Redesigning a nanobody against a lipocalin-like protein

The starting design is a 126-residue nanobody set against a lipocalin-like domain-containing protein from Bacteroidota, which it meets mainly through its third binding loop, CDR3. All structures here are computed, and each verdict on binding comes from a prediction about the interface, not a measurement.

Target sequence: MKQRNTFFSLLIMLLFFSCSNDDNSVRESDRSQALLGQWEYESIVSDRAVDLNGDKNSNIDLFNTQELSQCVKDNITTYTEIGPSDKPEYSVTENNLACDDNNPFSFVEEDFWSLTDNNSTISFENREPFRIIDLTKNKLTVESDDMFEGLEYIVTITYKRK

Starting design: QVQLVESGGGLVQAGDSLRLSCAASGRTISRYAIGWFRQALGKEREFVAVINWNGGKTYYTDSVKGRFTISRDNAKNTVYLQMNSLKPEDTAVYYCARLHSLFAYDLREERYYDYWGQGTQVTVSS

Folding the sequences together gives this model.
Amino acid sequence: MKQRNTFFSLLIMLLFFSCSNDDNSVRESDRSQALLGQWEYESIVSDRAVDLNGDKNSNIDLFNTQELSQCVKDNITTYTEIGPSDKPEYSVTENNLACDDNNPFSFVEEDFWSLTDNNSTISFENREPFRIIDLTKNKLTVESDDMFEGLEYIVTITYKRK
Amino acid sequence: QVQLVESGGGLVQAGDSLRLSCAASGRTISRYAIGWFRQALGKEREFVAVINWNGGKTYYTDSVKGRFTISRDNAKNTVYLQMNSLKPEDTAVYYCARLHSLFAYDLREERYYDYWGQGTQVTVSS
């Protein structure tokens, strides 16, 4: 009976530690599995002020300002292990808000992905890579090079799992 | 790097048809929206048409709607602009361009396109 009580106390302690570590970074070897699924934007920050919406006000915060429209901010990013082309697919698709009233066109992106550089980088066939800053069960933070009107900048994107 | 090369331009008469091609070399364009723009002498470059990556959505400027058709053949890494019922007002250098902006939302704005072809001249005489 005393040994069972000690064993139950240790189990409770282990379960408590497991709960407190739910948002910890995954191991590099686990990143390809952890990346799969759907992601929403949580923050988008530039290393320099940019004027993406053309209003002549430049901002570093691209997510909580007018630099991006709401229809872009609600887009969904998806990583699959095997897509219709029998390859790992990356896509960015519209959610419930379409960019329509003052902008009748929608933007959809699709590419093939792989992890490179000891699973530190999400490489694509056709776009600039994402450098993984952190990946947890529920959050992904990447850096990417981007360009707008000839201005090169580095964007940091934090996603939350959908 | 991707290189875009337009072809199929020329001198035609009003009412004639032409088919422009935009062929890519280097990287594929099969996963990108591709736009056609044109620039008449002394004018700003203007949007003509755009096709999304799988061909499911196409958009046209009003002056060409019903006359021009954009299409793609991803197996050939090529986008086409079929121009029917040509008018003298269609005279311009025609450019194709690849959309490449992480956050583009208005595909008519040339600032969201990162690779441009050299252009092909279309001249429509009356």

Numbering is sequential along each chain, not by an antibody scheme, and residues are the binder's unless marked as the target's. Phe47, Val50, Tyr59, Leu107 and Arg108 gather around target Phe105. Phe103 rests among target Ile44, Leu68, Val72 and Val155, while Arg111 lies against target Phe148 and Glu149 and hydrogen-bonds to the backbone of target Leu52. Each variant is compared with the working design, the best so far.

The first variant changes tyrosine 59 to histidine, leucine 102 to aspartate, phenylalanine 103 to tyrosine and aspartate 106 to tyrosine. It is predicted to weaken binding and is dropped. No reliable pose emerges, but Asp102 would plausibly be repelled by target Asp146, which the leucine touched, and Tyr103 would bring a hydroxyl into nonpolar surroundings.

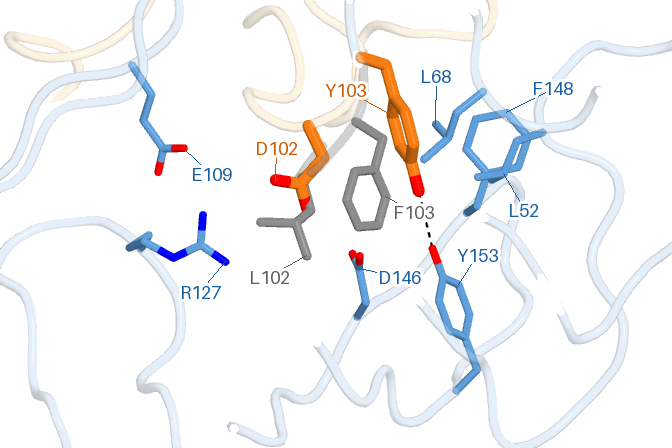
Phenylalanine 103 to tyrosine and leucine 102 to aspartate, with old side chains gray, new ones orange, and target residues including Leu68, Arg127 and Asp146 blue. The close-ups each come from a single predicted structure, whose polar contacts are dashed; the text counts only contacts that most of the models share.

Changing aspartate 106 to glycine and arginine 111 to tryptophan is predicted to weaken binding greatly. This variant cannot be placed with confidence either. Asp106 only grazed the target, so losing the arginine and its hydrogen bond is the likelier cause, although glycine may also loosen the loop.

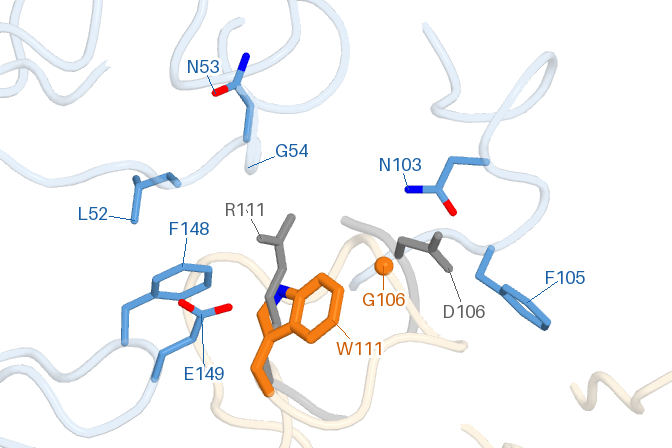
Arginine 111 to tryptophan and aspartate 106 to glycine, laid onto the earlier pose near target Leu52, Phe105 and Glu149.

The next variant changes tyrosine 32 to aspartate, tyrosine 59 to threonine and tyrosine 105 to arginine. Predicted binding is about the same, so the starting design stays. Position 32 loses its hydrogen bonds to the backbone of target Asn126 and Arg127, while Arg105 gains a main-chain bond with target Phe107. These effects may cancel.

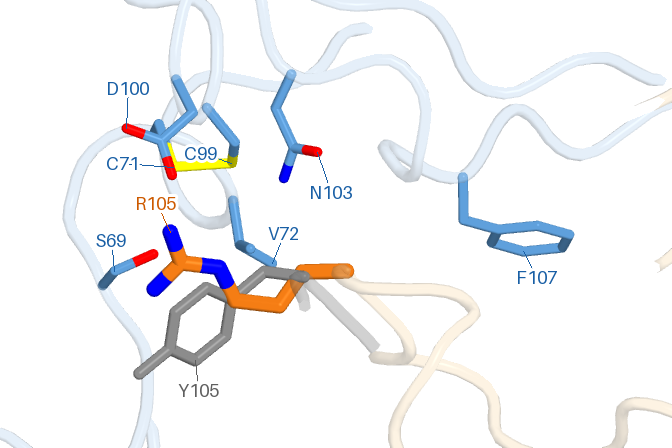
Tyrosine 105 to arginine, with target Ser69, Val72 and Phe107.

Together, alanine 33 to proline, histidine 100 to arginine, serine 101 to isoleucine and leucine 107 to valine are predicted to strengthen binding, and this becomes the working design. Where histidine made only glancing contact, Arg100 forms a salt bridge with target Asp146, lies against target Phe148 and hydrogen-bonds to target Tyr153. A long, positive side chain seems well suited to this acidic and aromatic patch. Ile101 now meets target Glu109, and Pro33 joins Val107 on target Phe105. The pose also shifts, and no single change can take the credit.

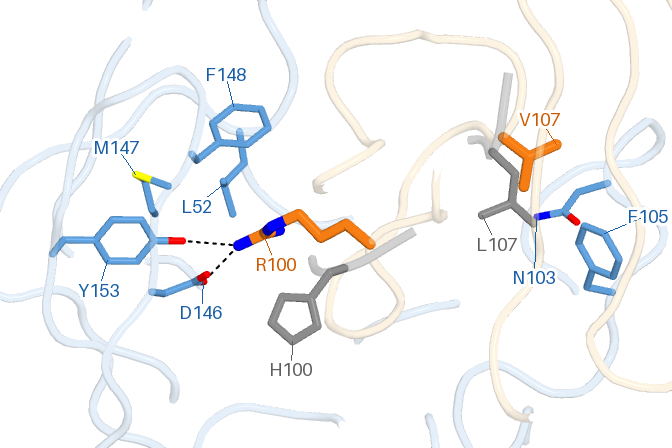
Histidine 100 to arginine and leucine 107 to valine, with target Phe105, Asp146 and Tyr153.

With tyrosine 105 to aspartate and tyrosine 112 to phenylalanine, predicted binding holds level, and neither is kept. Asp105 hydrogen-bonds to target Ser69, which the tyrosine simply touched. Perhaps offsetting this, Phe112 loses the tyrosine's bond to the backbone of target Leu52, and Arg111 loses a salt bridge with target Glu149.

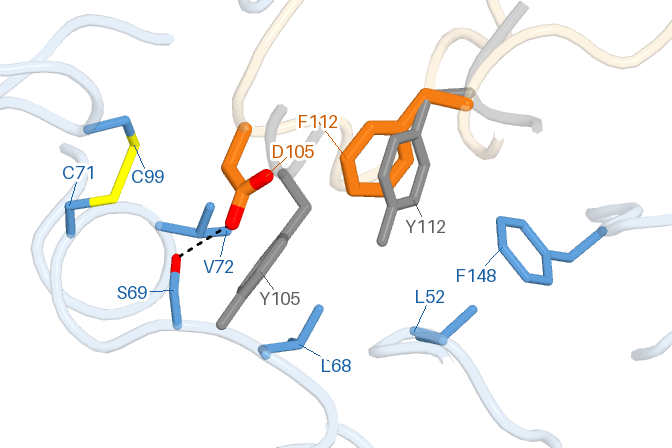
Tyrosine 105 to aspartate and tyrosine 112 to phenylalanine, with target Leu52, Ser69 and Phe148.

Leucine 102 to methionine, paired with arginine 111 to aspartate, is predicted to weaken binding. Methionine makes fuller contact than leucine, reaching target Arg127, Asp146 and Val155. Asp111, however, gives up hydrogen bonds to the backbone of target Asp51 and Leu52 and sets a negative charge beside target Glu149. Repulsion in place of a salt bridge probably outweighs the added packing.

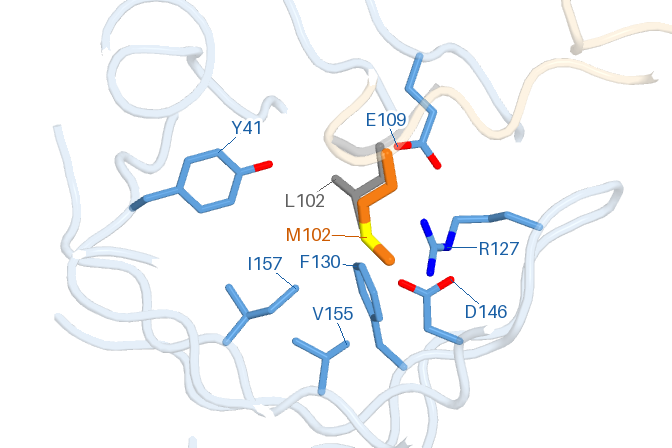
Leucine 102 to methionine, with target Arg127, Asp146 and Val155.

Changing tyrosine 32 to valine and arginine 111 to methionine is also predicted to weaken binding. The smaller valine scarcely reaches target Asn126. Methionine still lies along target Phe148 and Glu149 but makes none of arginine's polar bonds, which suggests that packing alone is not enough here.

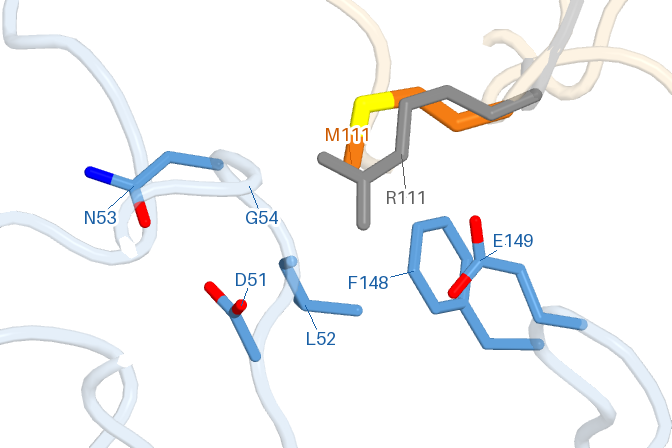
Arginine 111 to methionine, with target Asp51, Leu52 and Glu149.

A variant with lysine 57 to phenylalanine and arginine 111 to phenylalanine is predicted to weaken binding sharply. It yields no trustworthy pose. Lys57 had hydrogen-bonded to target Ser106 and the backbone of target Pro104, so the likely problem is that both positions trade a charged donor for a ring that cannot replace those bonds.

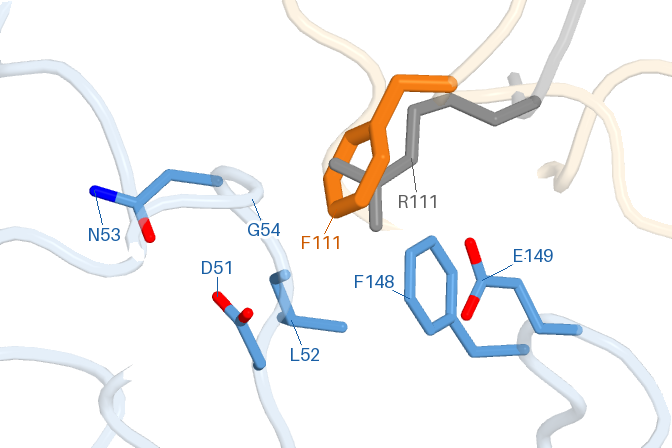
Arginine 111 to phenylalanine, with target Leu52, Phe148 and Glu149.

Leucine 102 to asparagine with tyrosine 112 to phenylalanine leaves predicted binding essentially unchanged, and the working design stands. In a shifted pose, Asn102 hydrogen-bonds to target Arg127 and Asp146, while Phe112 again lacks the bond to target Leu52. Position 102 appears to tolerate a neutral polar group.

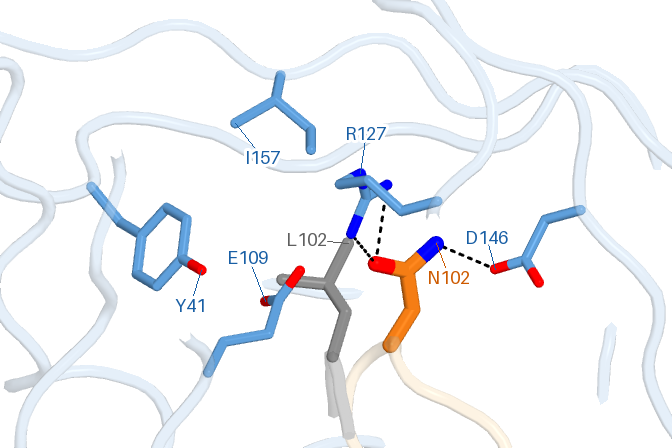
Leucine 102 to asparagine, with target Arg127 and Asp146.

Changing arginine 27 to histidine and lysine 57 to asparagine makes little difference to predicted binding, and is not carried forward. Position 27 loses its bond to the backbone of target Asn126, and Asn57 keeps only its contact with target Phe105. The lost hydrogen bonds seem dispensable, which points toward Arg111, or the bulk of Phe57, as the trouble in the double phenylalanine variant.

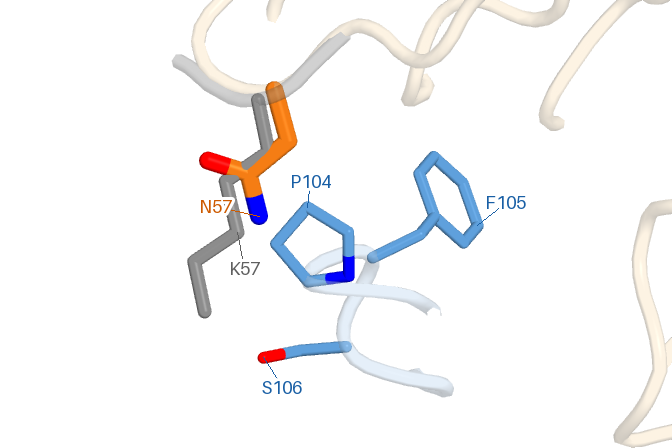
Lysine 57 to asparagine, with target Pro104, Phe105 and Ser106.

Next come isoleucine 101 to proline and arginine 111 to alanine, which are predicted to weaken binding. Alanine stays against target Phe148 and Glu149 without the salt bridge or hydrogen bonds. Pro101 touches target Phe107 instead of target Glu109, the pose moves, and Arg100 loses its bond to target Tyr153, so either change could contribute.

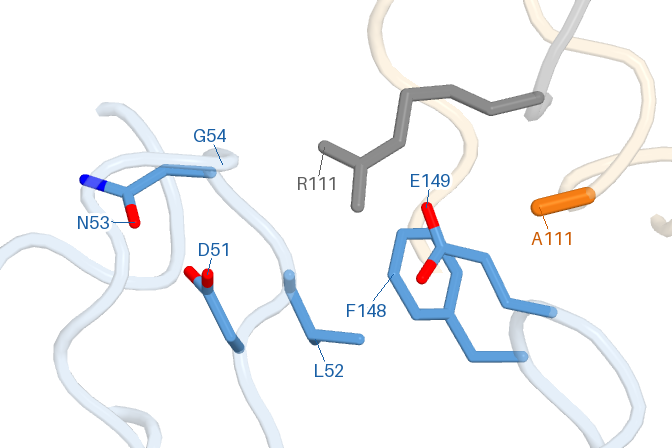
Arginine 111 to alanine, with target Leu52, Phe148 and Glu149.

The combination of proline 33 to alanine, arginine 100 to histidine, isoleucine 101 to glycine and valine 107 to alanine is predicted to weaken binding. His100 touches target Asp146 without a salt bridge, Gly101 makes no lasting contact, and both alanines merely brush target Phe105. These positions, as a group, appear to need more reach.

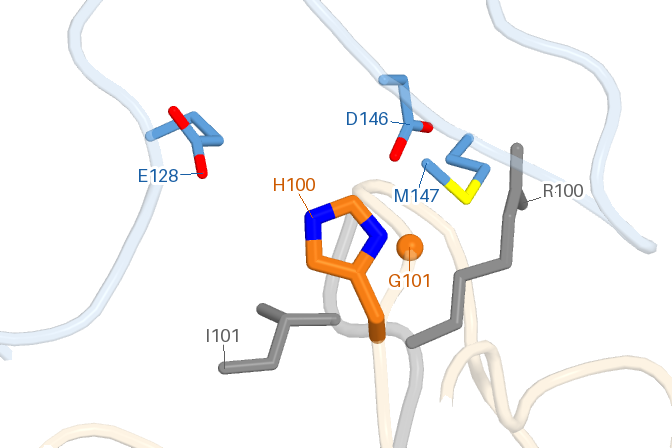
Arginine 100 to histidine and isoleucine 101 to glycine, with the old binder laid onto the new pose near target Glu128, Asp146 and Met147.

Another variant changes valine 50 to tyrosine, tyrosine 59 to glycine and tyrosine 105 to aspartate. It is predicted to strengthen binding and becomes the working design. Despite the like charge of nearby target Glu94, Asp105 hydrogen-bonds to target Ser69, touches target Val72 and pairs its backbone with that of target Phe107. Positions 50 and 59 lose most of their contact, but the pose shifts and Phe47 settles against target Phe105. Since Asp105 brought no net gain alongside Phe112, any benefit from it may depend on the accompanying changes.

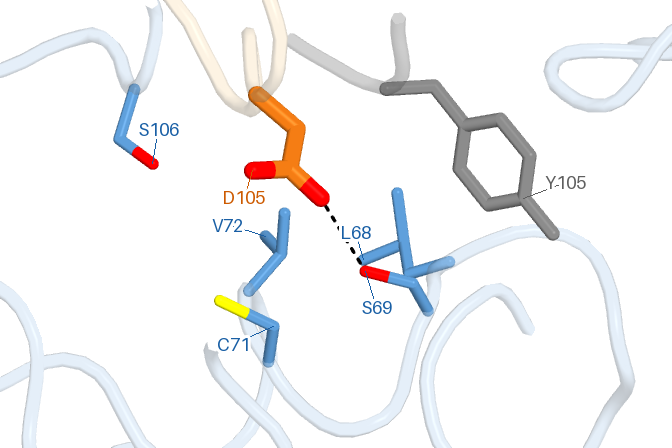
Tyrosine 105 to aspartate, with target Ser69, Val72 and Ser106.

Changing isoleucine 29 to phenylalanine and arginine 31 to asparagine is predicted to strengthen binding, and both enter the working design. The contacts do not explain this. Phe29 only skims target Glu125 and Glu128, while Asn31 gives up a salt bridge with target Glu125 and a hydrogen bond to target Asn126.

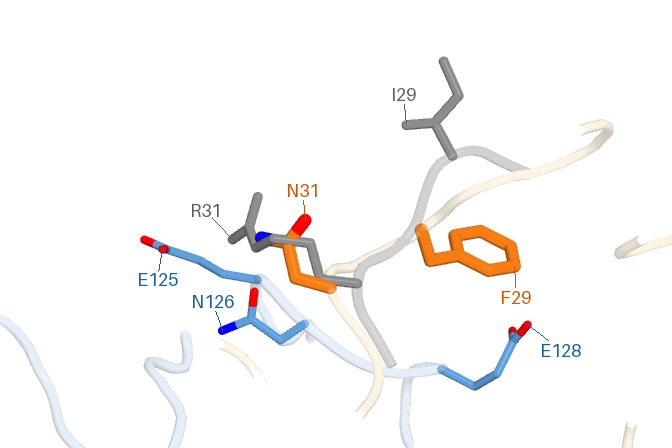
Arginine 31 to asparagine and isoleucine 29 to phenylalanine, with target Glu125, Asn126 and Glu128.

Together, phenylalanine 29 to leucine, aspartate 105 to valine and arginine 108 to alanine are predicted to weaken binding. Val105 keeps the backbone pairing with target Phe107 but loses the hydrogen bond to target Ser69, a plausible cost. Ala108 still touches target Phe105, whereas Leu29 makes no steady contact, and Pro33, Lys57 and Leu102 lose interactions too, so the cause may be spread out.

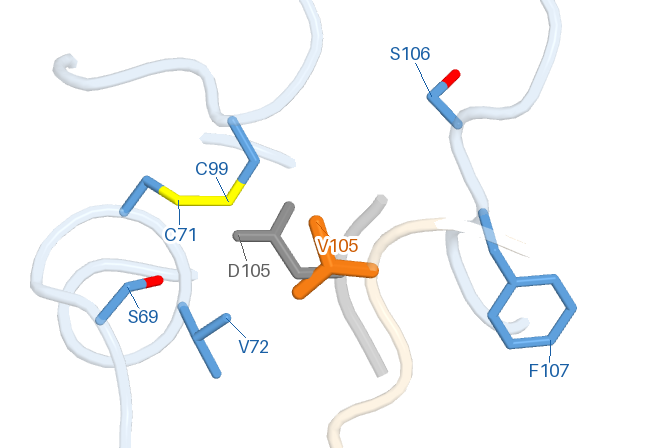
Aspartate 105 to valine, with target Ser69, Cys99 and Phe107.

The best design overall therefore carries Phe29, Asn31, Pro33, Tyr50, Gly59, Arg100, Ile101, Asp105 and Val107. It is predicted to bind far more strongly than the start, through a confidently modelled interface.

Final design: QVQLVESGGGLVQAGDSLRLSCAASGRTFSNYPIGWFRQALGKEREFVAYINWNGGKTGYTDSVKGRFTISRDNAKNTVYLQMNSLKPEDTAVYYCARLRILFADDVREERYYDYWGQGTQVTVSS

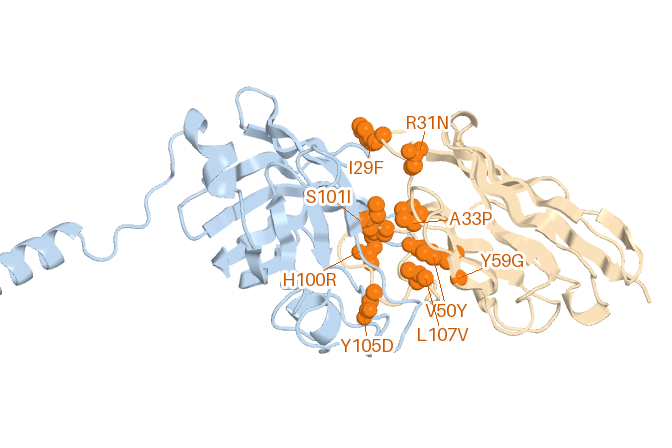
The final complex, with the target pale blue, the binder pale orange and side chains that differ from the start as orange spheres.

Against this target, the predictions favor a CDR3 that combines nonpolar packing with well-placed polar groups. Phe103 sits among target Tyr41, Ile44, Leu68, Val72, Val155 and Ile157, while nonpolar side chains at 33, 47, 99, 101 and 107 cover target Phe105 and Phe107. The favored polar groups are arginine at 100 for target Asp146, a small hydrogen-bond acceptor at 105 for target Ser69, and arginine at 111, which in the final model bonds to the backbone of target Asn53.

The predictions argue most consistently against replacing Arg111, especially with an aromatic residue. They also disfavor trimming positions 33, 100, 101 and 107 together, and possibly placing acids beside target Asp146 or Glu149. Because every variant carries several changes, each single-position preference remains an inference.